Mutating a minibinder against an HK97 gp10 family phage protein

The target, an HK97 gp10 family phage protein from an Alphaproteobacteria bacterium: MNDLKLSQTMTRYEAELARMVENLAEQIVIGARSRVMRNLKKPKGNSPLAQSIRAEKDPEGGMRVLTDKSYARYVEFGTVNQPARPFLTPAAAEVRVTFSSVLER

The starting binder, 78 residues long: MSAFKSALKELRKLASQSVSEEEWRRLVVDLVFGQIGLKFPEPEDSPEDRKRREIALRFYERYLKGEEPEDPEEDLEQ

Backbone model:
């Protein structure tokens, strides 16, 4: 009886963890795209950088939030000559804070 | 979220009660966000990667001018 309940709980936890991780990864994507759009020097209806940000299942487990734009790292971290205009790291940080808040009720 | 919170409540009951609510919450947040990687294209340090870096910096200069590249050549740098 107790062993069956424990096994069912662990199985449920694993499934719910996976769904939550996917959901949070998508929230990071939305926040990162929004930050890219706010940082644009010229107002636009779209941005190739913002559109390139997506979440994918990681073959080794979990999720990854990524972009294929080669210049994205310079936008995020800056260079010796240009200040950083971060979008991905702060989007993740904001989602983390919000999630922690929700766990507190 | 509510199904996730329910699973966490059941797991908390099965876990040691020596962990404070704040410690439990921190462990949950660390577990979840440890499952999410943030990825940028990062070339290896080779002559080909130096050339890719130079191209990327040129696209970055266009981005700074508000001229974000939509050039298919970006797909070749993946």

The site spans several target helices and the strand from G61 to T67. The binder's first two helices lie against nonpolar target residues such as L17, M20, F99 and L103. Its short strand, I36 to K39, pairs with the target's strand, while its third helix and the following loop reach target Y71, Y74 and the region around P48.

All structures and outcomes here are computed, not measured, and each effect on binding is a judgment drawn from how a model rates the interface. Mutations always refer to the binder.

The first mutant combines L38F, F40L, P43F and E68D, and predicted binding is improved. F38 keeps the leucine's contacts and adds target T89. L40 touches less than the phenylalanine did, retaining target R73 and L88. Where proline only grazed target R73, F43 lies against target S70, R73 and Y74. The shorter D68 gives up a salt bridge to target K44 but gains a hydrogen bond to target Y71. No single mutation can take the credit, and all four are carried forward.

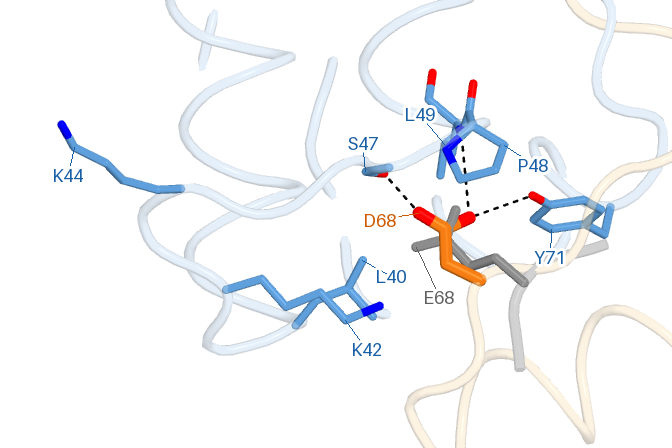
E68D near target K44, S47, P48, L49 and Y71, with the old side chain gray, the new one orange and target residues blue. These views use one predicted model apiece and draw its polar contacts as dashes; the text follows the consensus of the predictions, so the two can differ.

Adding E22R and E42N gives stronger predicted binding again. Position 22, in the second helix, has no lasting target contact with either side chain. In the loop after the strand, N42 settles against target R73, which the glutamate hardly reached, and the backbone of binder L40 gains a hydrogen bond to the same arginine. A better-seated loop may be the reason, though the pair also makes the binder less negative. This becomes the best design so far.

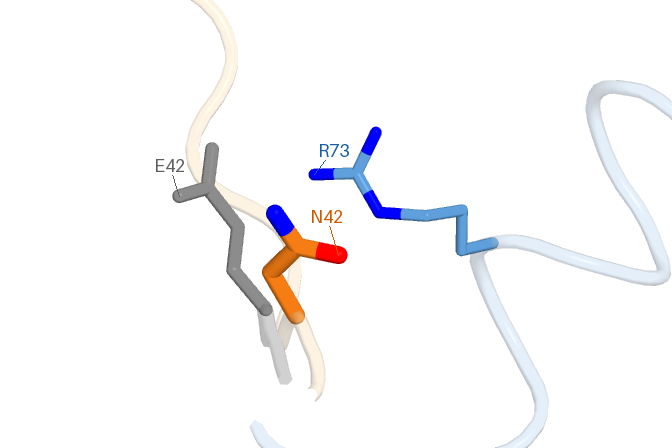
E42N beside target R73.

With R12K and V28L, predicted binding is essentially unchanged. K12 in the first helix picks up target M10, and L28 in the second touches target L103 just as valine did. Both swaps preserve the side chain's character, which may be why they matter little. Neither is kept.

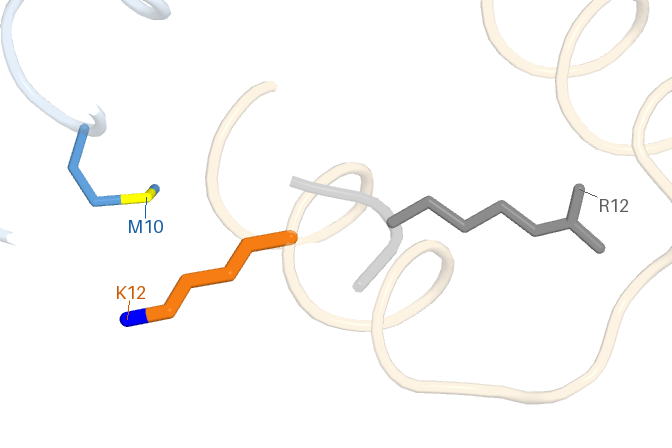
R12K and target M10, with the old binder laid onto the new pose.

The mutant carrying A56F, F59H and Y63F is a far poorer predicted binder. All three sit in the third helix. Binder Y63 had hydrogen-bonded to the backbone of target V36. Phenylalanine lacks the hydroxyl for that bond, and it also loses target N39 and R85. F56 loses the alanine's contact with target Y71, while H59 still meets that ring with a more polar side chain. The missing hydroxyl is a plausible cause, but it is not tested alone, and the set is discarded.

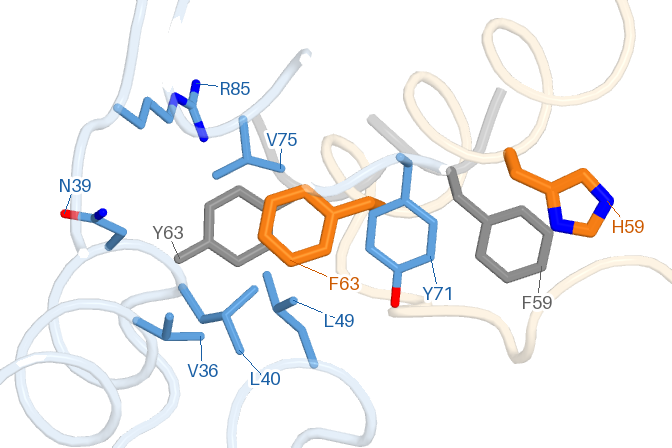
Y63F and F59H among target V36, N39, L40, Y71, V75 and R85.

K39L with L40V reduces predicted binding. At the end of the binder's strand, L39 preserves the backbone pairing and removes a positive charge from beside target R64, which might seem helpful. V40, however, touches only target T67, losing the leucine's contacts with target R73 and L88 and its backbone hydrogen bond to R73. Binder P41 and N42 let go of that arginine too, suggesting that the shorter, branched valine unseats the loop. The pair is dropped.

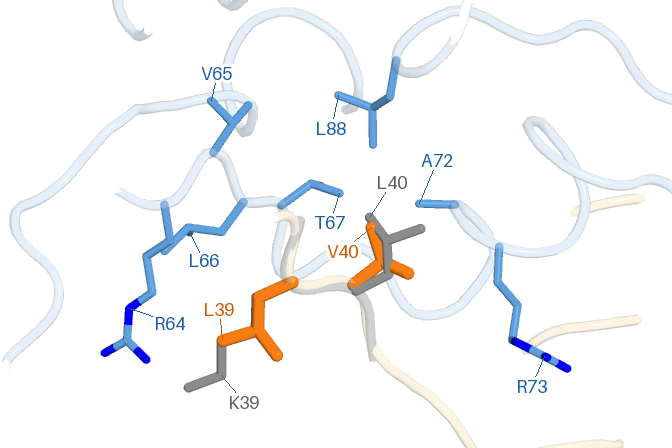
K39L and L40V with target R64, V65, T67, R73 and L88.

A3L, E10V and F33M together leave predicted binding about where it was. In the first helix, L3 gains target Y13 while V10 loses it. In the second, M33 keeps target R96 but gives up the ring's contacts with target L24, V95 and F99. Either these contacts count for little or gains offset losses. The best design so far stays as it is.

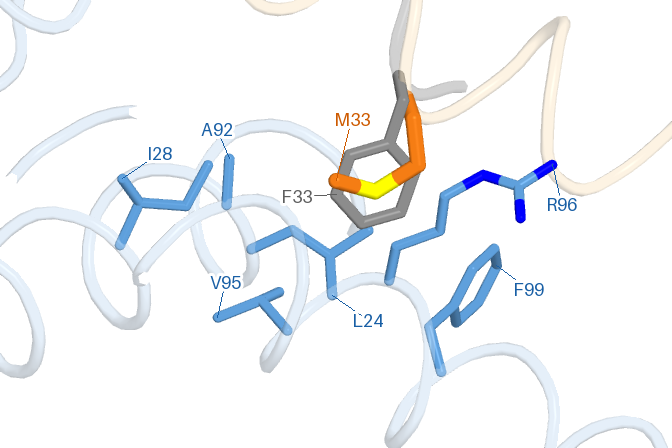
F33M near target L24, V95, R96 and F99.

Next come V29I and Q35L, with no clear change in predicted binding. Both enlarge the nonpolar face of the second helix: I29 adds target L103, and L35 adds target L17 and G62 while keeping the backbone hydrogen bond to target M63. Extra contact does not by itself make a better design, and this mutant is set aside.

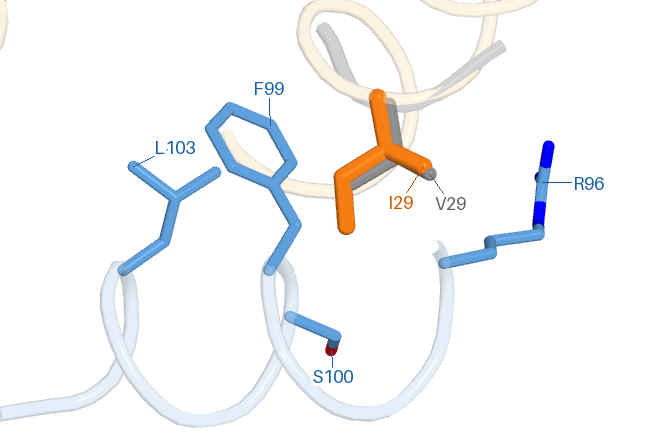
V29I beside target R96, F99, S100 and L103.

Predicted binding also holds steady with V28L and F33L. L28 again touches target L103, and L33 retains target L24 and R96 but loses V95 and F99. Since methionine was tolerated too, position 33 appears not to need an aromatic ring. Neither mutation is carried forward.

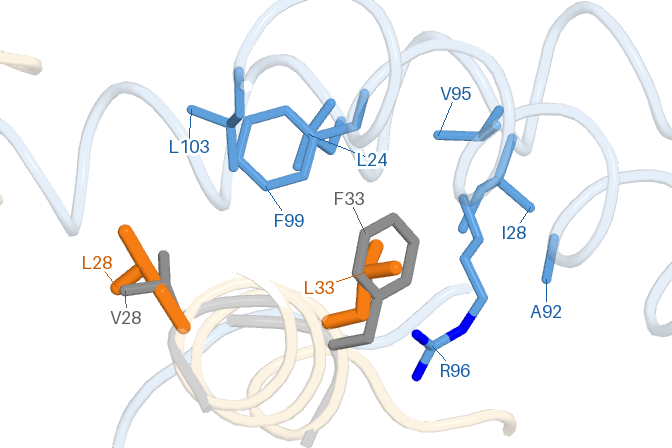
F33L and V28L with target L24, V95, R96, F99 and L103.

Combining F4L, V32G and Q35L produces a better predicted binder. L4 leaves the phenylalanine's place against target L17, M20 and F99 and touches target G61 instead. G32 loses target F99 and only skims the surface, while L35 adds target L17. Elsewhere, binder L11 gains target E14 and L17, and binder A15 gains target T9. Removing bulk may let the first two helices settle differently against the target. Q35L brought no gain when paired with V29I, so it probably does not act alone. All three join the best design so far.

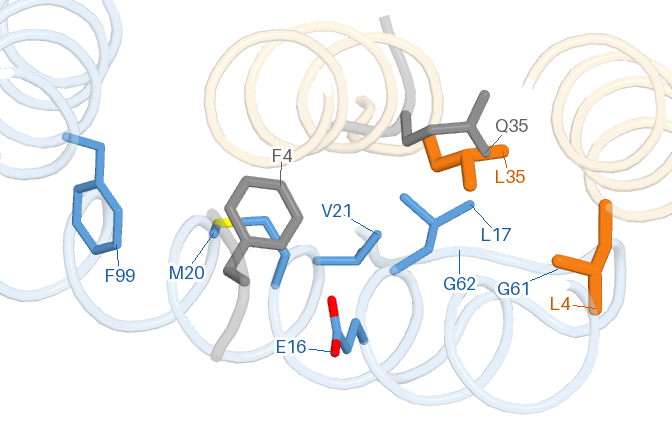
Q35L and F4L near target L17, M20, V21, G61 and F99.

R26Q and K39E make predicted binding weaker. On the strand, E39 replaces a like-charge pairing with a salt bridge to target R64. In the second helix, Q26 trades a salt bridge with target E104 for a hydrogen bond to target S100 and contact with L103. That loss may outweigh the new bridge, though E39 could itself be unhelpful. Both are left behind.

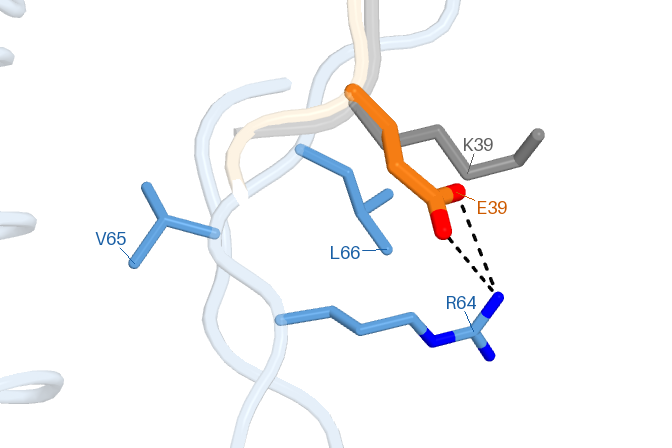
K39E beside target R64, V65 and L66.

For R12L, L35M, D68M and E70N, predicted binding is reduced. L12 loses target M10, M35 exchanges target L17 for G62, and N70 adds a hydrogen bond to target K69. M68 still lies along the target's loop, but its nonpolar side chain cannot reproduce the aspartate's hydrogen bonds to target S47, Y71 and the L49 backbone. Losing that polar anchor is a reasonable explanation, although the binder also shifts as a whole. The mutant is not kept.

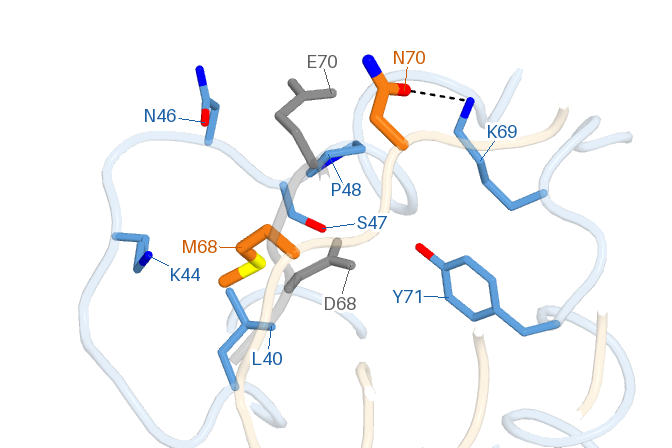
D68M and E70N near target K44, S47, P48, K69 and Y71.

W24Y with R26Q yields a poorer predicted binder. In the second helix, Y24 preserves the tryptophan's contact with target Y13 and its hydrogen bond to target E16. Q26 touches target L103 and again forfeits the bridge to target E104. Seeing R26Q in both this mutant and the K39E one strengthens the case for arginine, though some first-helix contacts also disappear here. W24 and R26 stay.

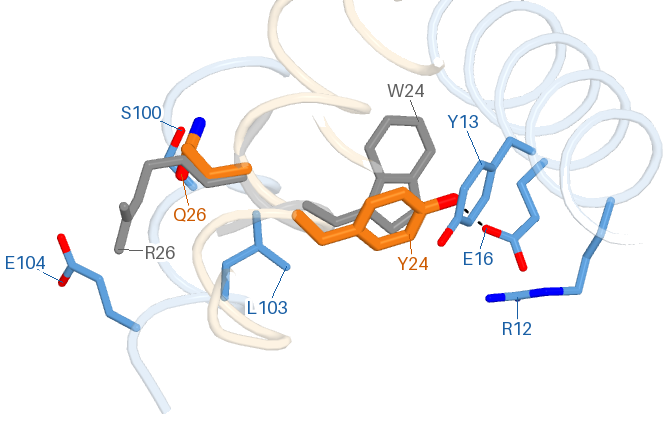
W24Y and R26Q with target Y13, E16, S100, L103 and E104.

Predicted binding is much weaker with R26Y, L35M, F38L and A56Y. The model cannot place this binder reliably, so there are no new contacts to interpret. Previously, these positions held the bridge to target E104 and touched target L17 and V21, V65 and L88, and S70, Y71 and Y74. Like the A56F mutant, this one puts a ring where alanine fitted closely, so crowding is one possibility. All four are rejected.

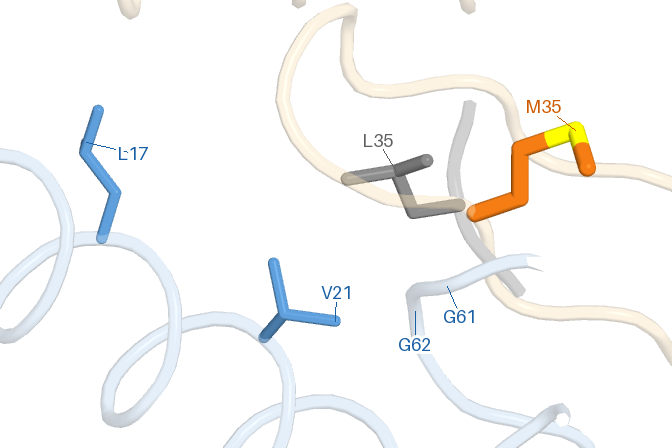
L35M near target L17, V21, G61 and G62.

F43Y, Y63R and D68E lead to weaker predicted binding. The binder shifts, and loop residue Y43 moves from target S70 and Y74 to F77. Neither R63 nor E68 keeps a stable contact, so the hydrogen bonds of both Y63 and D68 are gone. Glutamate did engage the target in the starting design, which suggests that its detachment here reflects the neighboring mutations. The best design so far is retained.

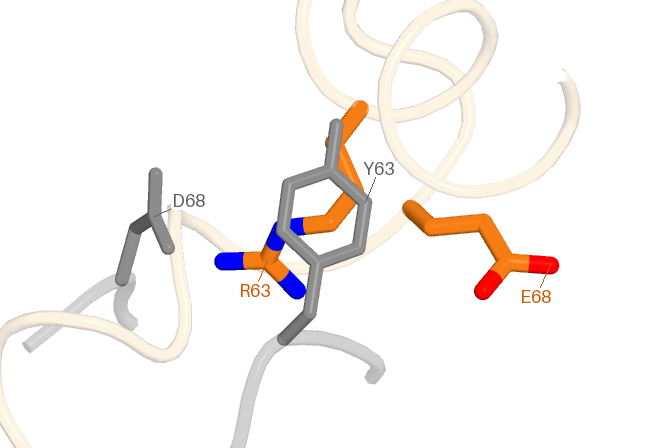
Y63R and D68E, with the old binder laid onto the new pose and no target residue near enough to draw.

The mutant with L8A, G37P and L64V shows a large drop in predicted binding. In the binder's strand, G37 had formed backbone hydrogen bonds with target M63 and V65. Proline has no amide hydrogen to donate, and the bond to M63 disappears, a likely source of the damage. In the third helix, V64 loses target Q82 but gains a backbone hydrogen bond to target K41. In the first, A8 keeps target E14 and adds Y13. None is adopted.

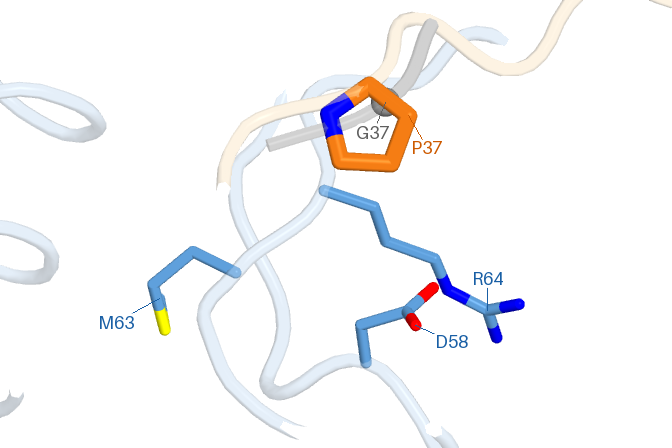
G37P opposite target D58, M63 and R64.

S2T and L8A reduce predicted binding. T2 gains contact with target E60, and A8 still touches target E14. As in the other L8A mutant, however, binder L11 loses target M10 and E14, and binder A15 loses target T9. The leucine may therefore help position the first helix, beyond making its own contact. This pair is dropped too.

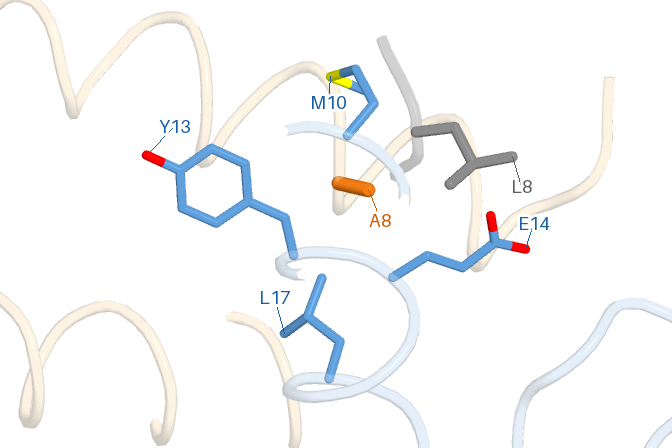
L8A near target M10, Y13, E14 and L17.

The best design overall is the one reached with F4L, V32G and Q35L, which also carries E22R, L38F, F40L, E42N, P43F and E68D. Its predicted binding is far stronger than that of the start, and its interface is modelled with confidence.

Its sequence: MSALKSALKELRKLASQSVSEREWRRLVVDLGFGLIGFKLPNFEDSPEDRKRREIALRFYERYLKGEDPEDPEEDLEQ

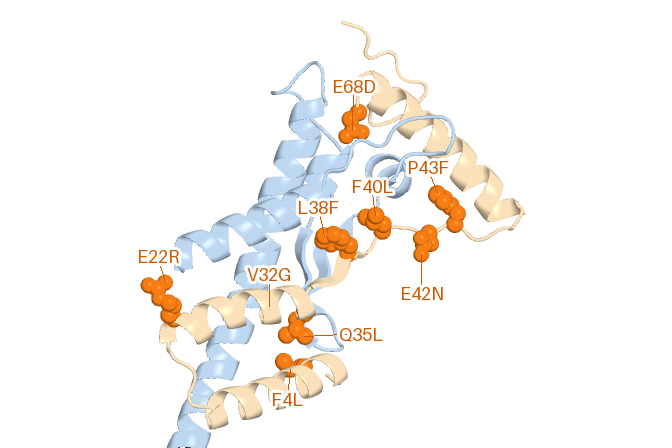
The final complex, with the target pale blue, the binder pale orange and side chains that differ from the start as orange spheres.

For this target, the predictions favor a binder strand whose G37 and K39 backbones pair with target M63, V65 and T67, with nonpolar I36 and F38 alongside. They favor leucine over valine at 40, and a loop with N42 and F43 seated against target R73 and Y74. Further along, the preferred set is a small residue at 56, aromatic F59 and Y60 against target Y71 and Y74, tyrosine at 63 to bond with the target V36 backbone, and aspartate at 68 for target S47, L49 and Y71. In the first two helices, the predictions favor leucines at 4, 8 and 35, glycine at 32 and arginine at 26 facing target E104, while positions 28, 29 and 33 tolerate some nonpolar variation.

Weaker predicted binding accompanies proline in the strand, rings at 56, alanine at 8 and replacement of the polar partners at 26, 63 or 68. Removing the like charge at 39 brings no predicted gain in either mutant that tries it. Because every mutant changes several residues, these preferences are inferences from combinations.